# Mutations in a nanobody designed against adenylate kinase

The target is adenylate kinase from the TACK group.

Target sequence: MSTGKIIVIVGIPGVGKTSVINYAVDKLAKEGYSSIVVNYGTVMLEEAMKKGLVNNRDEIRRLDVEKQMELQRMAAERINELSKKYDVLILDTHLFIKTKRGRWPGLNNNNLPYLPNIRQIILIEAEPEEIYSRRMRDQNRYRADYGGLNEIKEDLTYNRAFSASVSVLTNSPIYIINNKEGGLEAAGEELYNIIKEVISE

Starting nanobody (both chains are numbered sequentially): QVQLAESGGGLVQPGGSLRLSCSASGGDVNFDYMGWYRQAPGKQRELVASILSAIGIVTNYADSVKGRFTISRDNVEKRVYLEMNNLKPEDTAVYYCNADHDDDRYWGQGTQVTVSS

A model of the two together, with the target as the first chain:
């Protein structure tokens, strides 16, 4: 029986996604479950670097559309293969990419057919003002694409909208975790419990 | 707060060797991509070597340093290293550590490498 269940986890920068995931993963390991966390874009970068196409993440955007779509498919195939080795694979990804024509789906018809075992979608959120404050305090981080409070609110809204399309295409439920200031343990426990339910299916 | 700190630069004669080290401190961040860039006076910053740890491990090198430089990393200690052998005067530059995860990119302050006869 395949154990390669995939949970899609998304959260815009500043929600504390990494800390929430780390909490849940640590607890899973203590209970004897195997898990792995992979970032979709990083797997794409790995495939592109192995093929000698790019030297860094920024160069992927310079590749023609056909090549980018090929990398998306290759990454999905690699993630699916990897997932079979674990009780659960936690897929850290983006549900949309901003373009001149609007927001383009990050999980779409070019990659979802190669990820057949997605079982859950989780949105890690925080209050827009908390996200804004966290981003302003991190002065060592370079981010060319940081927006203001209004853009944060829009991104949270669009994350929910795009999650619905993935939910329909994968027949997966959506769960929203609010990572409140000072509430890391509660958010991490909430994530752990959902992962346990998925594993037990 | 995530901070990157380089060490190991200095003055060396042609043909010599240096080992650069970069440590990451602060934050709760695991870096997927780490690399070394360099900038000589009057030149633009250029990639020297990079290492990516995703499912596997992939390294890249600039053509000018292949066979002479080796990049490696220690994920437990959150360090990246650059072993530089058979150094040449054209390797003289400020060397910068770079790390990123997803859309989060970080740079160190740089360390000077001078190769002079």
């Amino acid at each position: 029986m395949s154990t390669g269940k995939i949970i899609v986890i998304v959260g815009i920068p500043g929600v504390g996604k990494t800390s929430v995931i780390n909490y849940a993963v640590d607890k899973l390991a203590k209970e004897g479950y195997s898990s792995i966390v992979v970032n979709y874009g990083t797997v794409m970068l790995e495939e592109a670097m192995k093929k000698g196409l790019v030297n860094n993440r920024d160069e992927i955007r310079r590749l023609d559309v056909e090549k980018q779509m090929e990398l998306q498919r290759m990454a999905a195939e690699r993630i699916n293969e990897l997932s079979k080795k674990y009780d659960v694979l936690i897929l850290d990804t983006h549900l949309f990419i901003k373009t001149k024509r609007g927001r383009w789906p990050g999980l779409n018809n070019n990659n979802l057919p190669y990820l057949p075992n997605i079982r859950q979608i989780i949105l890690i959120e925080a209050e827009p003002e908390e996200i804004y404050s966290r981003r302003m305090r991190d002065q060592n981080r370079y981010r060319a694409d940081y927006g203001g409070l209004n853009e944060i609110k829009e991104d949270l809204t669009y994350n929910r909208a795009f999650s619905a399309s993935v939910s329909v295409l994968t027949n997966s439920p959506i769960y929203i975790i609010n990572n409140k200031e000072g509430g890391l343990e509660a958010a991490g426990e909430e994530l752990y419990n959902i992962i346990k339910e998925v594993i037990s299916e | 707060q995530v901070q990157l700190a380089e060490s190991g630069g200095g003055l060396v004669q042609p043909g010599g060797s240096l080992r650069l080290s970069c440590s990451a401190s602060g934050g709760d961040v695991n870096f997927d991509y780490m690399g070394w860039y360099r900038q000589a006076p009057g030149k633009q910053r250029e990639l020297v070597a990079s290492i990516l740890s995703a499912i596997g491990i992939v390294t890249n090198y600039a053509d000018s340093v292949k066979g002479r430089f080796t990049i490696s990393r220690d994920n437990v200690e959150k360090r990246v290293y650059l072993e530089m052998n058979n150094l040449k005067p054209e390797d003289t530059a400020v060397y910068y550590c770079n790390a990123d995860h997803d859309d989060d990119r970080y740079w160190g302050q740089g360390t000077q490498v001078t190769v002079s006869s």

All structures and effects on binding are estimates from a structure prediction model, not experimental measurements.

## CDR3 and the target's Arg141

The first variant changes binder Asp104 to Glu, in CDR3, where the aspartate forms salt bridges with target Arg141 and Arg143. The mutation is predicted to be tolerated, without improving on the start. Glutamate keeps the bridge to Arg141 but not to Arg143, suggesting that the latter pairing is dispensable.

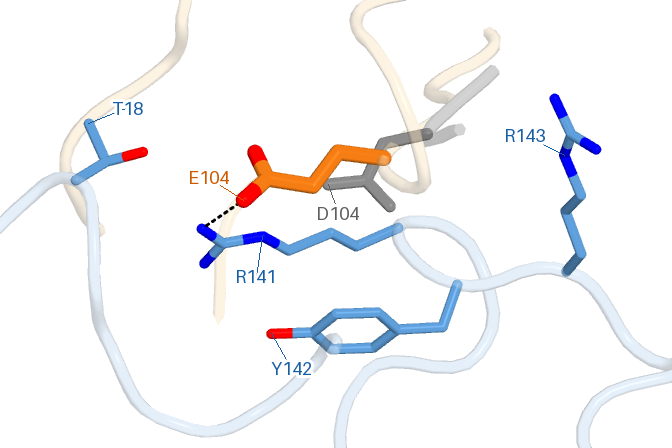
Asp104 to Glu near target Arg141 and Arg143, with the old side chain gray, the new one orange and target residues blue. In every panel, a dashed line is a polar contact in that particular model; a bond that most other predictions lack is treated as absent in the text.

## CDR2, CDR1 and the target's helices

The next variant changes CDR2 Ala54 to Lys and Ile55 to Leu. Ala54 rests against target Thr42 and Glu46, while Ile55 sits among Val43, Arg78 and Leu82 and hydrogen-bonds to Glu46 through its backbone. The pair is predicted to weaken binding severely. Lysine reaches the backbone of target Val37 instead, and leucine loses Val43 and the hydrogen bond. The loop probably fits the helices less well, though neither mutation is tested alone.

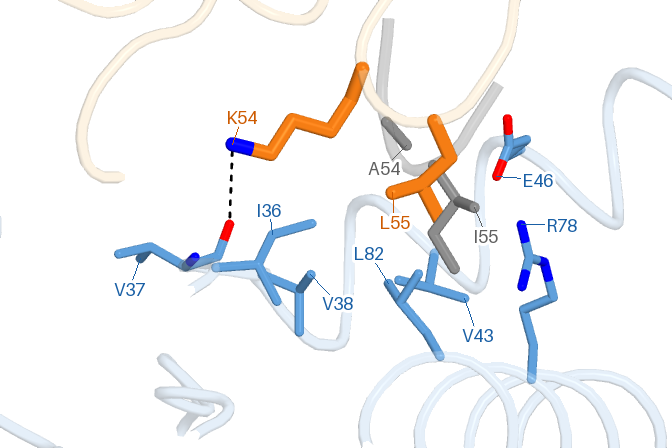
Ala54 to Lys and Ile55 to Leu, with target Val37, Val43, Glu46, Arg78 and Leu82.

In CDR1, Asp28 to Ile replaces a residue that hydrogen-bonds to target Ser19 and Asn22. This is predicted to diminish binding. Isoleucine only grazes that helix, and its hydrocarbon side chain cannot form hydrogen bonds, which likely explains the loss.

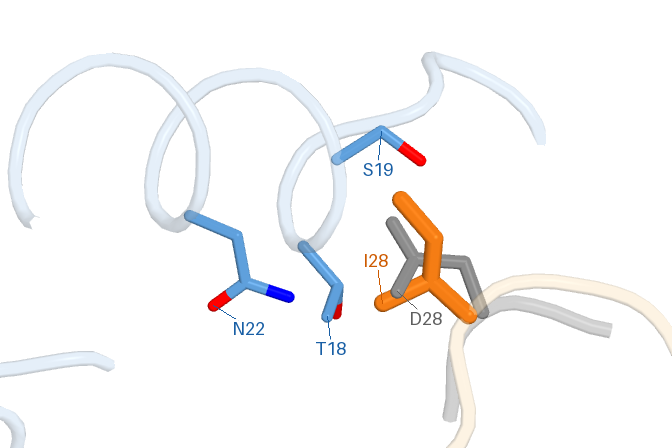
Asp28 to Ile beside target Thr18, Ser19 and Asn22.

Another variant combines CDR1 Tyr33 to Trp with CDR3 Arg105 to Glu. Tyr33 touches target Asn56 and hydrogen-bonds to the Asn55 backbone; Arg105 pairs with Asp58 and makes a backbone hydrogen bond to Tyr142. The combination is predicted to boost binding and becomes the best design so far. The larger ring of Trp33 contacts Leu45 as well as Asn56. Glu105 gives up the salt bridge but keeps the backbone bond and lies against Tyr142. Closer packing may account for the gain, which cannot be assigned to either mutation.

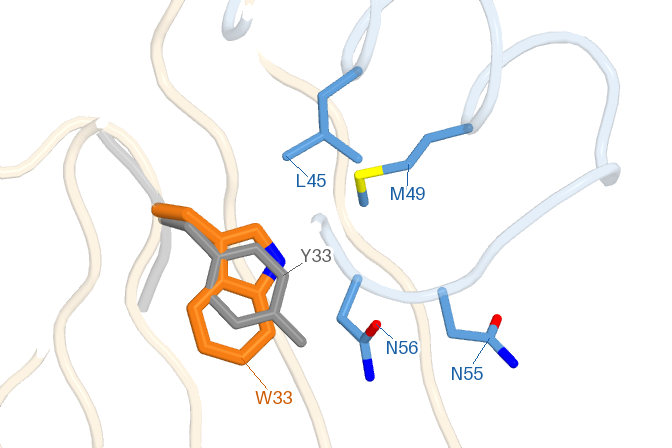
Tyr33 to Trp with target Leu45, Met49, Asn55 and Asn56.

## The acidic stretch of CDR3

On this new background, a variant changes binder Asp100 to Asn and Asp102 to Glu. Asp100 forms a salt bridge with target Arg57, and Asp102 hydrogen-bonds to Asn39 and His94, close to the like-charged Asp92. The pair is predicted to be harmful. Glu102 retains the aspartate's contacts, whereas Asn100 hardly meets Arg57, pointing to the lost charge as the likelier cause.

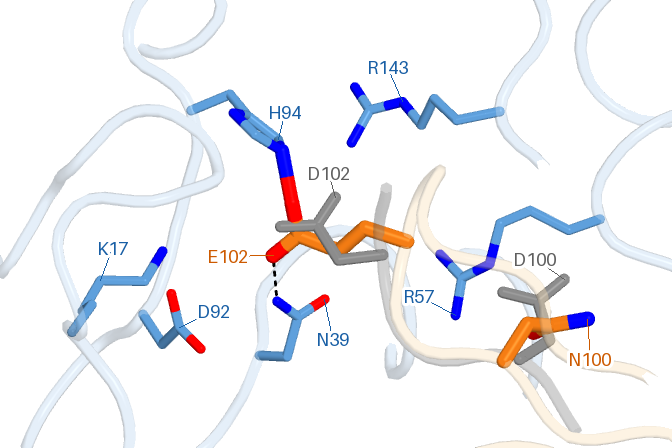
Asp100 to Asn and Asp102 to Glu, with target Asn39, Arg57, Asp92 and His94.

Binder Asp100 to Asn is then made alone, again replacing the partner of target Arg57. It too is predicted to weaken binding. The amide is nearly the same size as the carboxylate but cannot form the salt bridge, so charge appears to be what matters here.

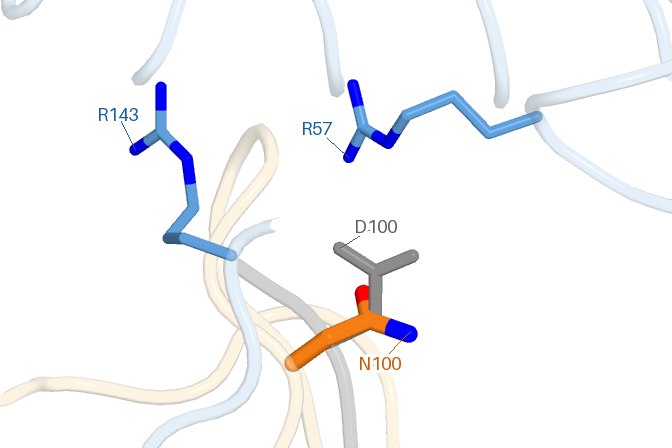
Asp100 to Asn near target Arg57 and Arg143.

Further along CDR3, Asp104 to Gln is paired with Tyr106 to Gln. Asp104 bridges to target Arg141, and Tyr106 hydrogen-bonds to Asp138 while lying across Asn140 and Arg141. The mutations are predicted to be harmless but bring no gain, and are not kept. Gln104 settles against Arg141 and Tyr142, while Gln106 makes only glancing contact. Either the new packing compensates or the lost interactions contribute little.

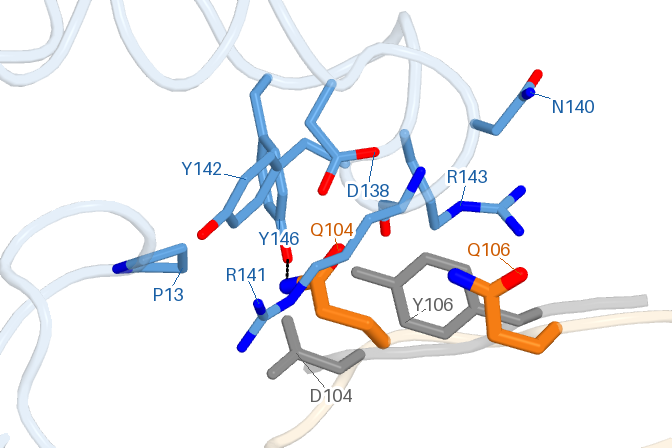
Asp104 to Gln and Tyr106 to Gln, with target Asp138, Asn140, Arg141 and Tyr142.

Binder His101 to Asn replaces a ring that rests against target Asn39. The mutation is predicted to be advantageous and joins Trp33 and Glu105 in the best design so far. Asn101 itself only brushes Arg57, but its neighbors gain salt bridges: Asp102 with target Arg57, and Asp103 with Lys17. Asp102 also no longer sits close to target Asp92. The smaller side chain probably lets the loop bring its acids to better partners.

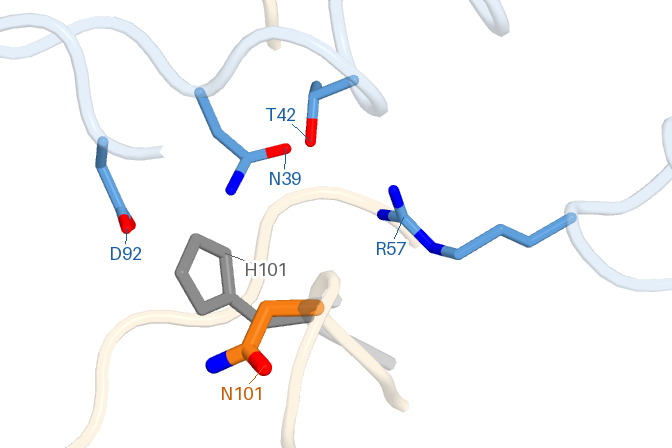
His101 to Asn with target Asn39, Thr42, Arg57 and Asp92.

## Contacts across the three loops

The next variant changes CDR2 Gly56 to Leu and CDR3 Asp104 to Asn. The glycine backbone hydrogen-bonds to target Glu46, and Asp104 pairs with Arg141. Together the mutations are predicted to diminish binding. Leu56 keeps the backbone bond and adds side-chain contact with Glu46, while Asn104 reduces the salt bridge to a hydrogen bond. Since a neutral residue at 104 was tolerated earlier, losing glycine's backbone freedom may be the cost, but the contacts do not settle this.

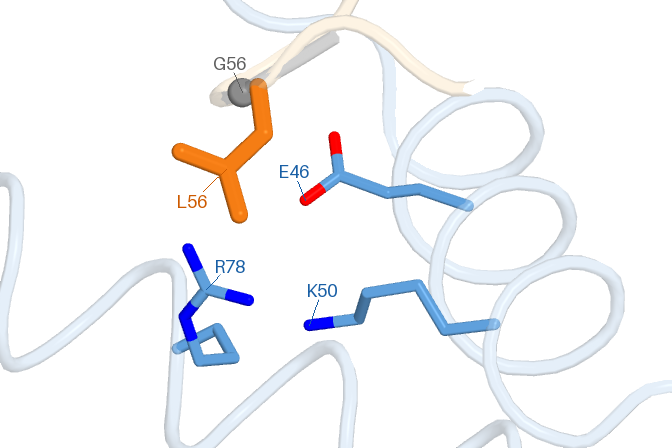
Gly56 to Leu near target Glu46, Lys50 and Arg78.

CDR1 Asp32 to Leu is tested with CDR3 Asp103 to Asn. Asp32 hydrogen-bonds to target Thr42 and bridges to Arg57; Asp103 bridges to Lys17 and contacts Pro13, His94 and Arg143. This variant is predicted to be highly damaging. Leu32 merely leans on Thr42, and Asn103 keeps only Pro13 and His94. Binder Trp33 and Tyr37 also lose hydrogen bonds to target Asn55 and Asn56. The missing salt bridges are the likely cause, although their separate shares are unknown.

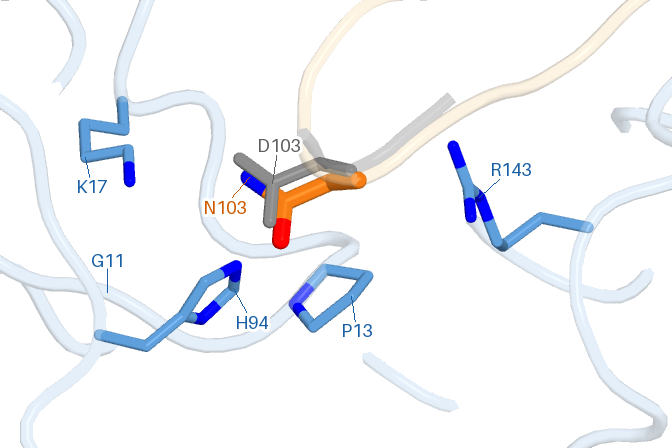
Asp103 to Asn with target Pro13, Lys17, His94 and Arg143.

Binder Asn101 to Arg replaces a residue in light contact with target Arg57. It is predicted to weaken binding. Arginine forms a salt bridge with target Asp92, yet the same hydrogen bonds to Asn55 and Asn56 disappear, as does the contact of binder Asn60 with Met49. As with histidine, a large side chain here may shift the binder at the expense of other contacts.

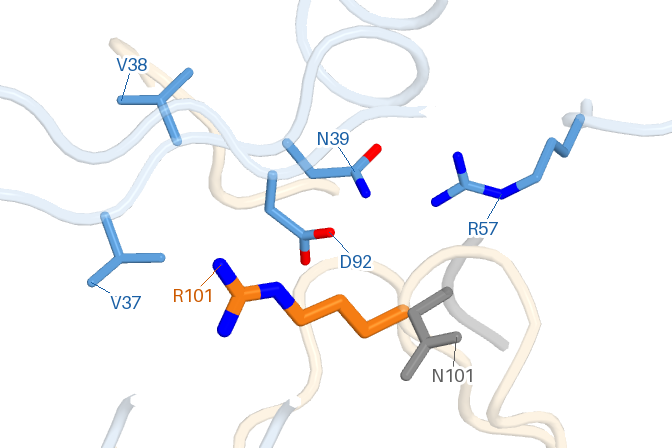
Asn101 to Arg with target Asn39, Arg57 and Asp92.

## The surface around the target's Thr42 and Met49

Binder Ala54 to Gly removes a methyl group that touches target Thr42 and Glu46. The change is predicted to be harmless, though no better, and alanine stays. Glycine makes little contact with either residue and the rest of the interface is unchanged, so the methyl seems to add little.

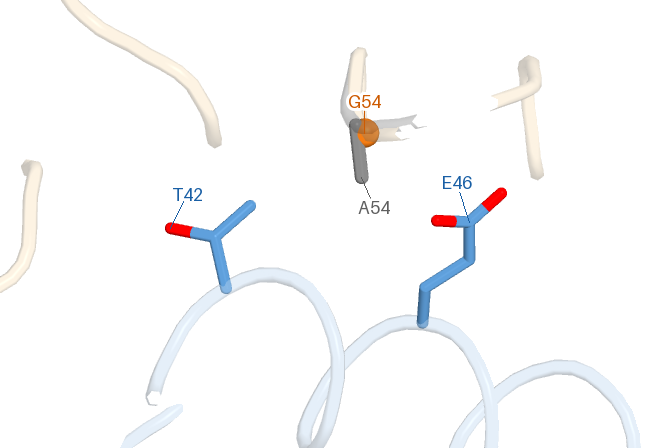
Ala54 to Gly beside target Thr42 and Glu46.

Ala54 to Gly is next combined with binder Trp33 to Tyr, which restores the starting residue. Trp33 now covers target Leu45, Met49 and Asn56 and hydrogen-bonds to the Asn55 backbone. The pair is predicted to be tolerated, leaving the best design so far in place. Tyrosine loses Leu45 and Met49 but retains both asparagine contacts. Either ring therefore seems adequate on this background, which cautions against crediting tryptophan for the earlier gain.

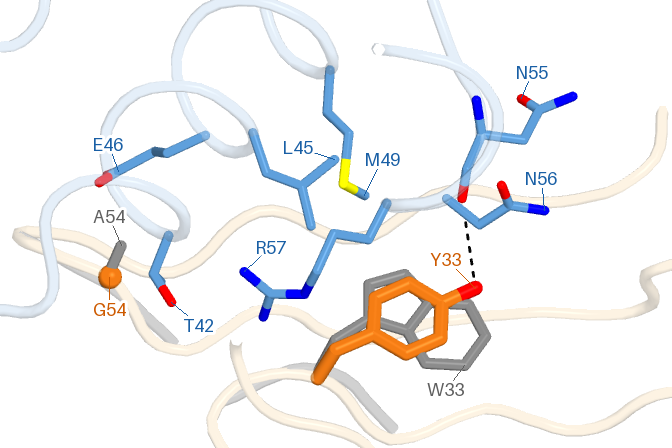
Trp33 to Tyr and Ala54 to Gly, with target Thr42, Leu45, Glu46, Met49, Asn55 and Asn56.

In CDR2, Ser50 to Tyr enlarges a residue that only skims target Met49 and Asn55. This is predicted to diminish binding sharply. The ring does reach Met49, but binder Trp33 loses Leu45 and its bond to Asn55, and binder Tyr37 loses its bond to Asn56. Tyrosine probably crowds a space that its neighbors need.

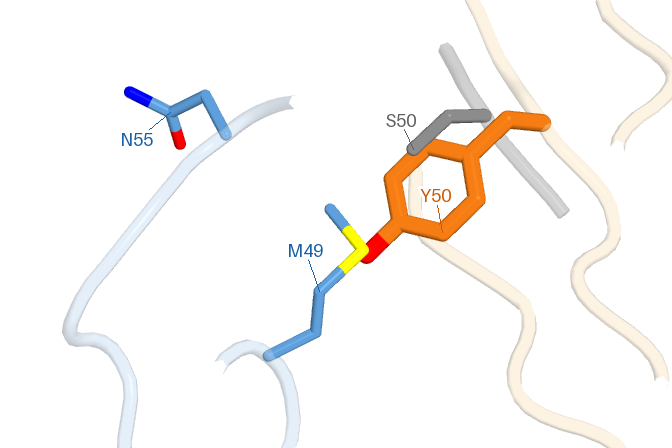
Ser50 to Tyr near target Met49 and Asn55.

In CDR1, Asp28 to Glu is combined with Asp32 to Val. Asp28 hydrogen-bonds to target Ser19 and Asn22, while Asp32 engages Thr42 and Arg57. The variant is predicted to be harmful. Glu28 finds no stable partner despite keeping the charge, and Val32 retains only a faint contact with Arg57. Both positions seem suited to a short carboxylate, though their effects are not separated here.

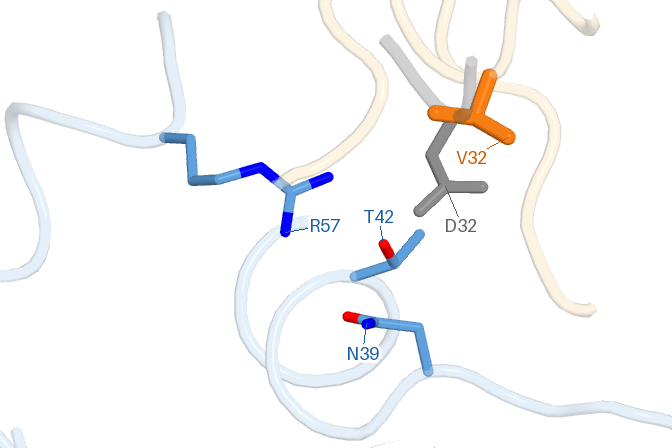
Asp32 to Val with target Asn39, Thr42 and Arg57.

## What the predictions favor

The best design overall carries Tyr33 to Trp, His101 to Asn and Arg105 to Glu, and is predicted to bind far more strongly than the start, with a confidently modelled interface.

Final nanobody: QVQLAESGGGLVQPGGSLRLSCSASGGDVNFDWMGWYRQAPGKQRELVASILSAIGIVTNYADSVKGRFTISRDNVEKRVYLEMNNLKPEDTAVYYCNADNDDDEYWGQGTQVTVSS

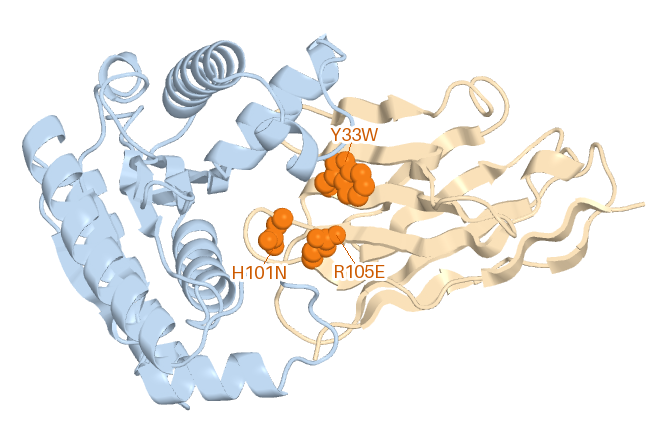
The final complex, with the target pale blue, the binder pale orange and side chains that differ from the start as orange spheres.

The predictions favor a binder that offers short acidic side chains to the target's basic and polar residues. The clearest cases are binder Asp100 facing target Arg57 and Asp28 facing Ser19 and Asn22. Asp32 at Thr42 and Arg57, and Asp103 at Lys17, also appear important, though they are changed only in pairs. A small residue such as Asn at binder position 101 seems to help the neighboring acids find their partners, while positions 104 and 106 appear more permissive.

Against the target's helices and the Asn55–Asn56 loop, the predictions favor an aromatic ring at binder position 33, a small residue at 50, and Ala or Gly at 54. Ile55 and Gly56 are best retained, on evidence from paired mutations only. The changes to avoid are removing the key carboxylates and adding bulk at 50 or 101, where a new local contact comes with losses elsewhere in the modelled interface.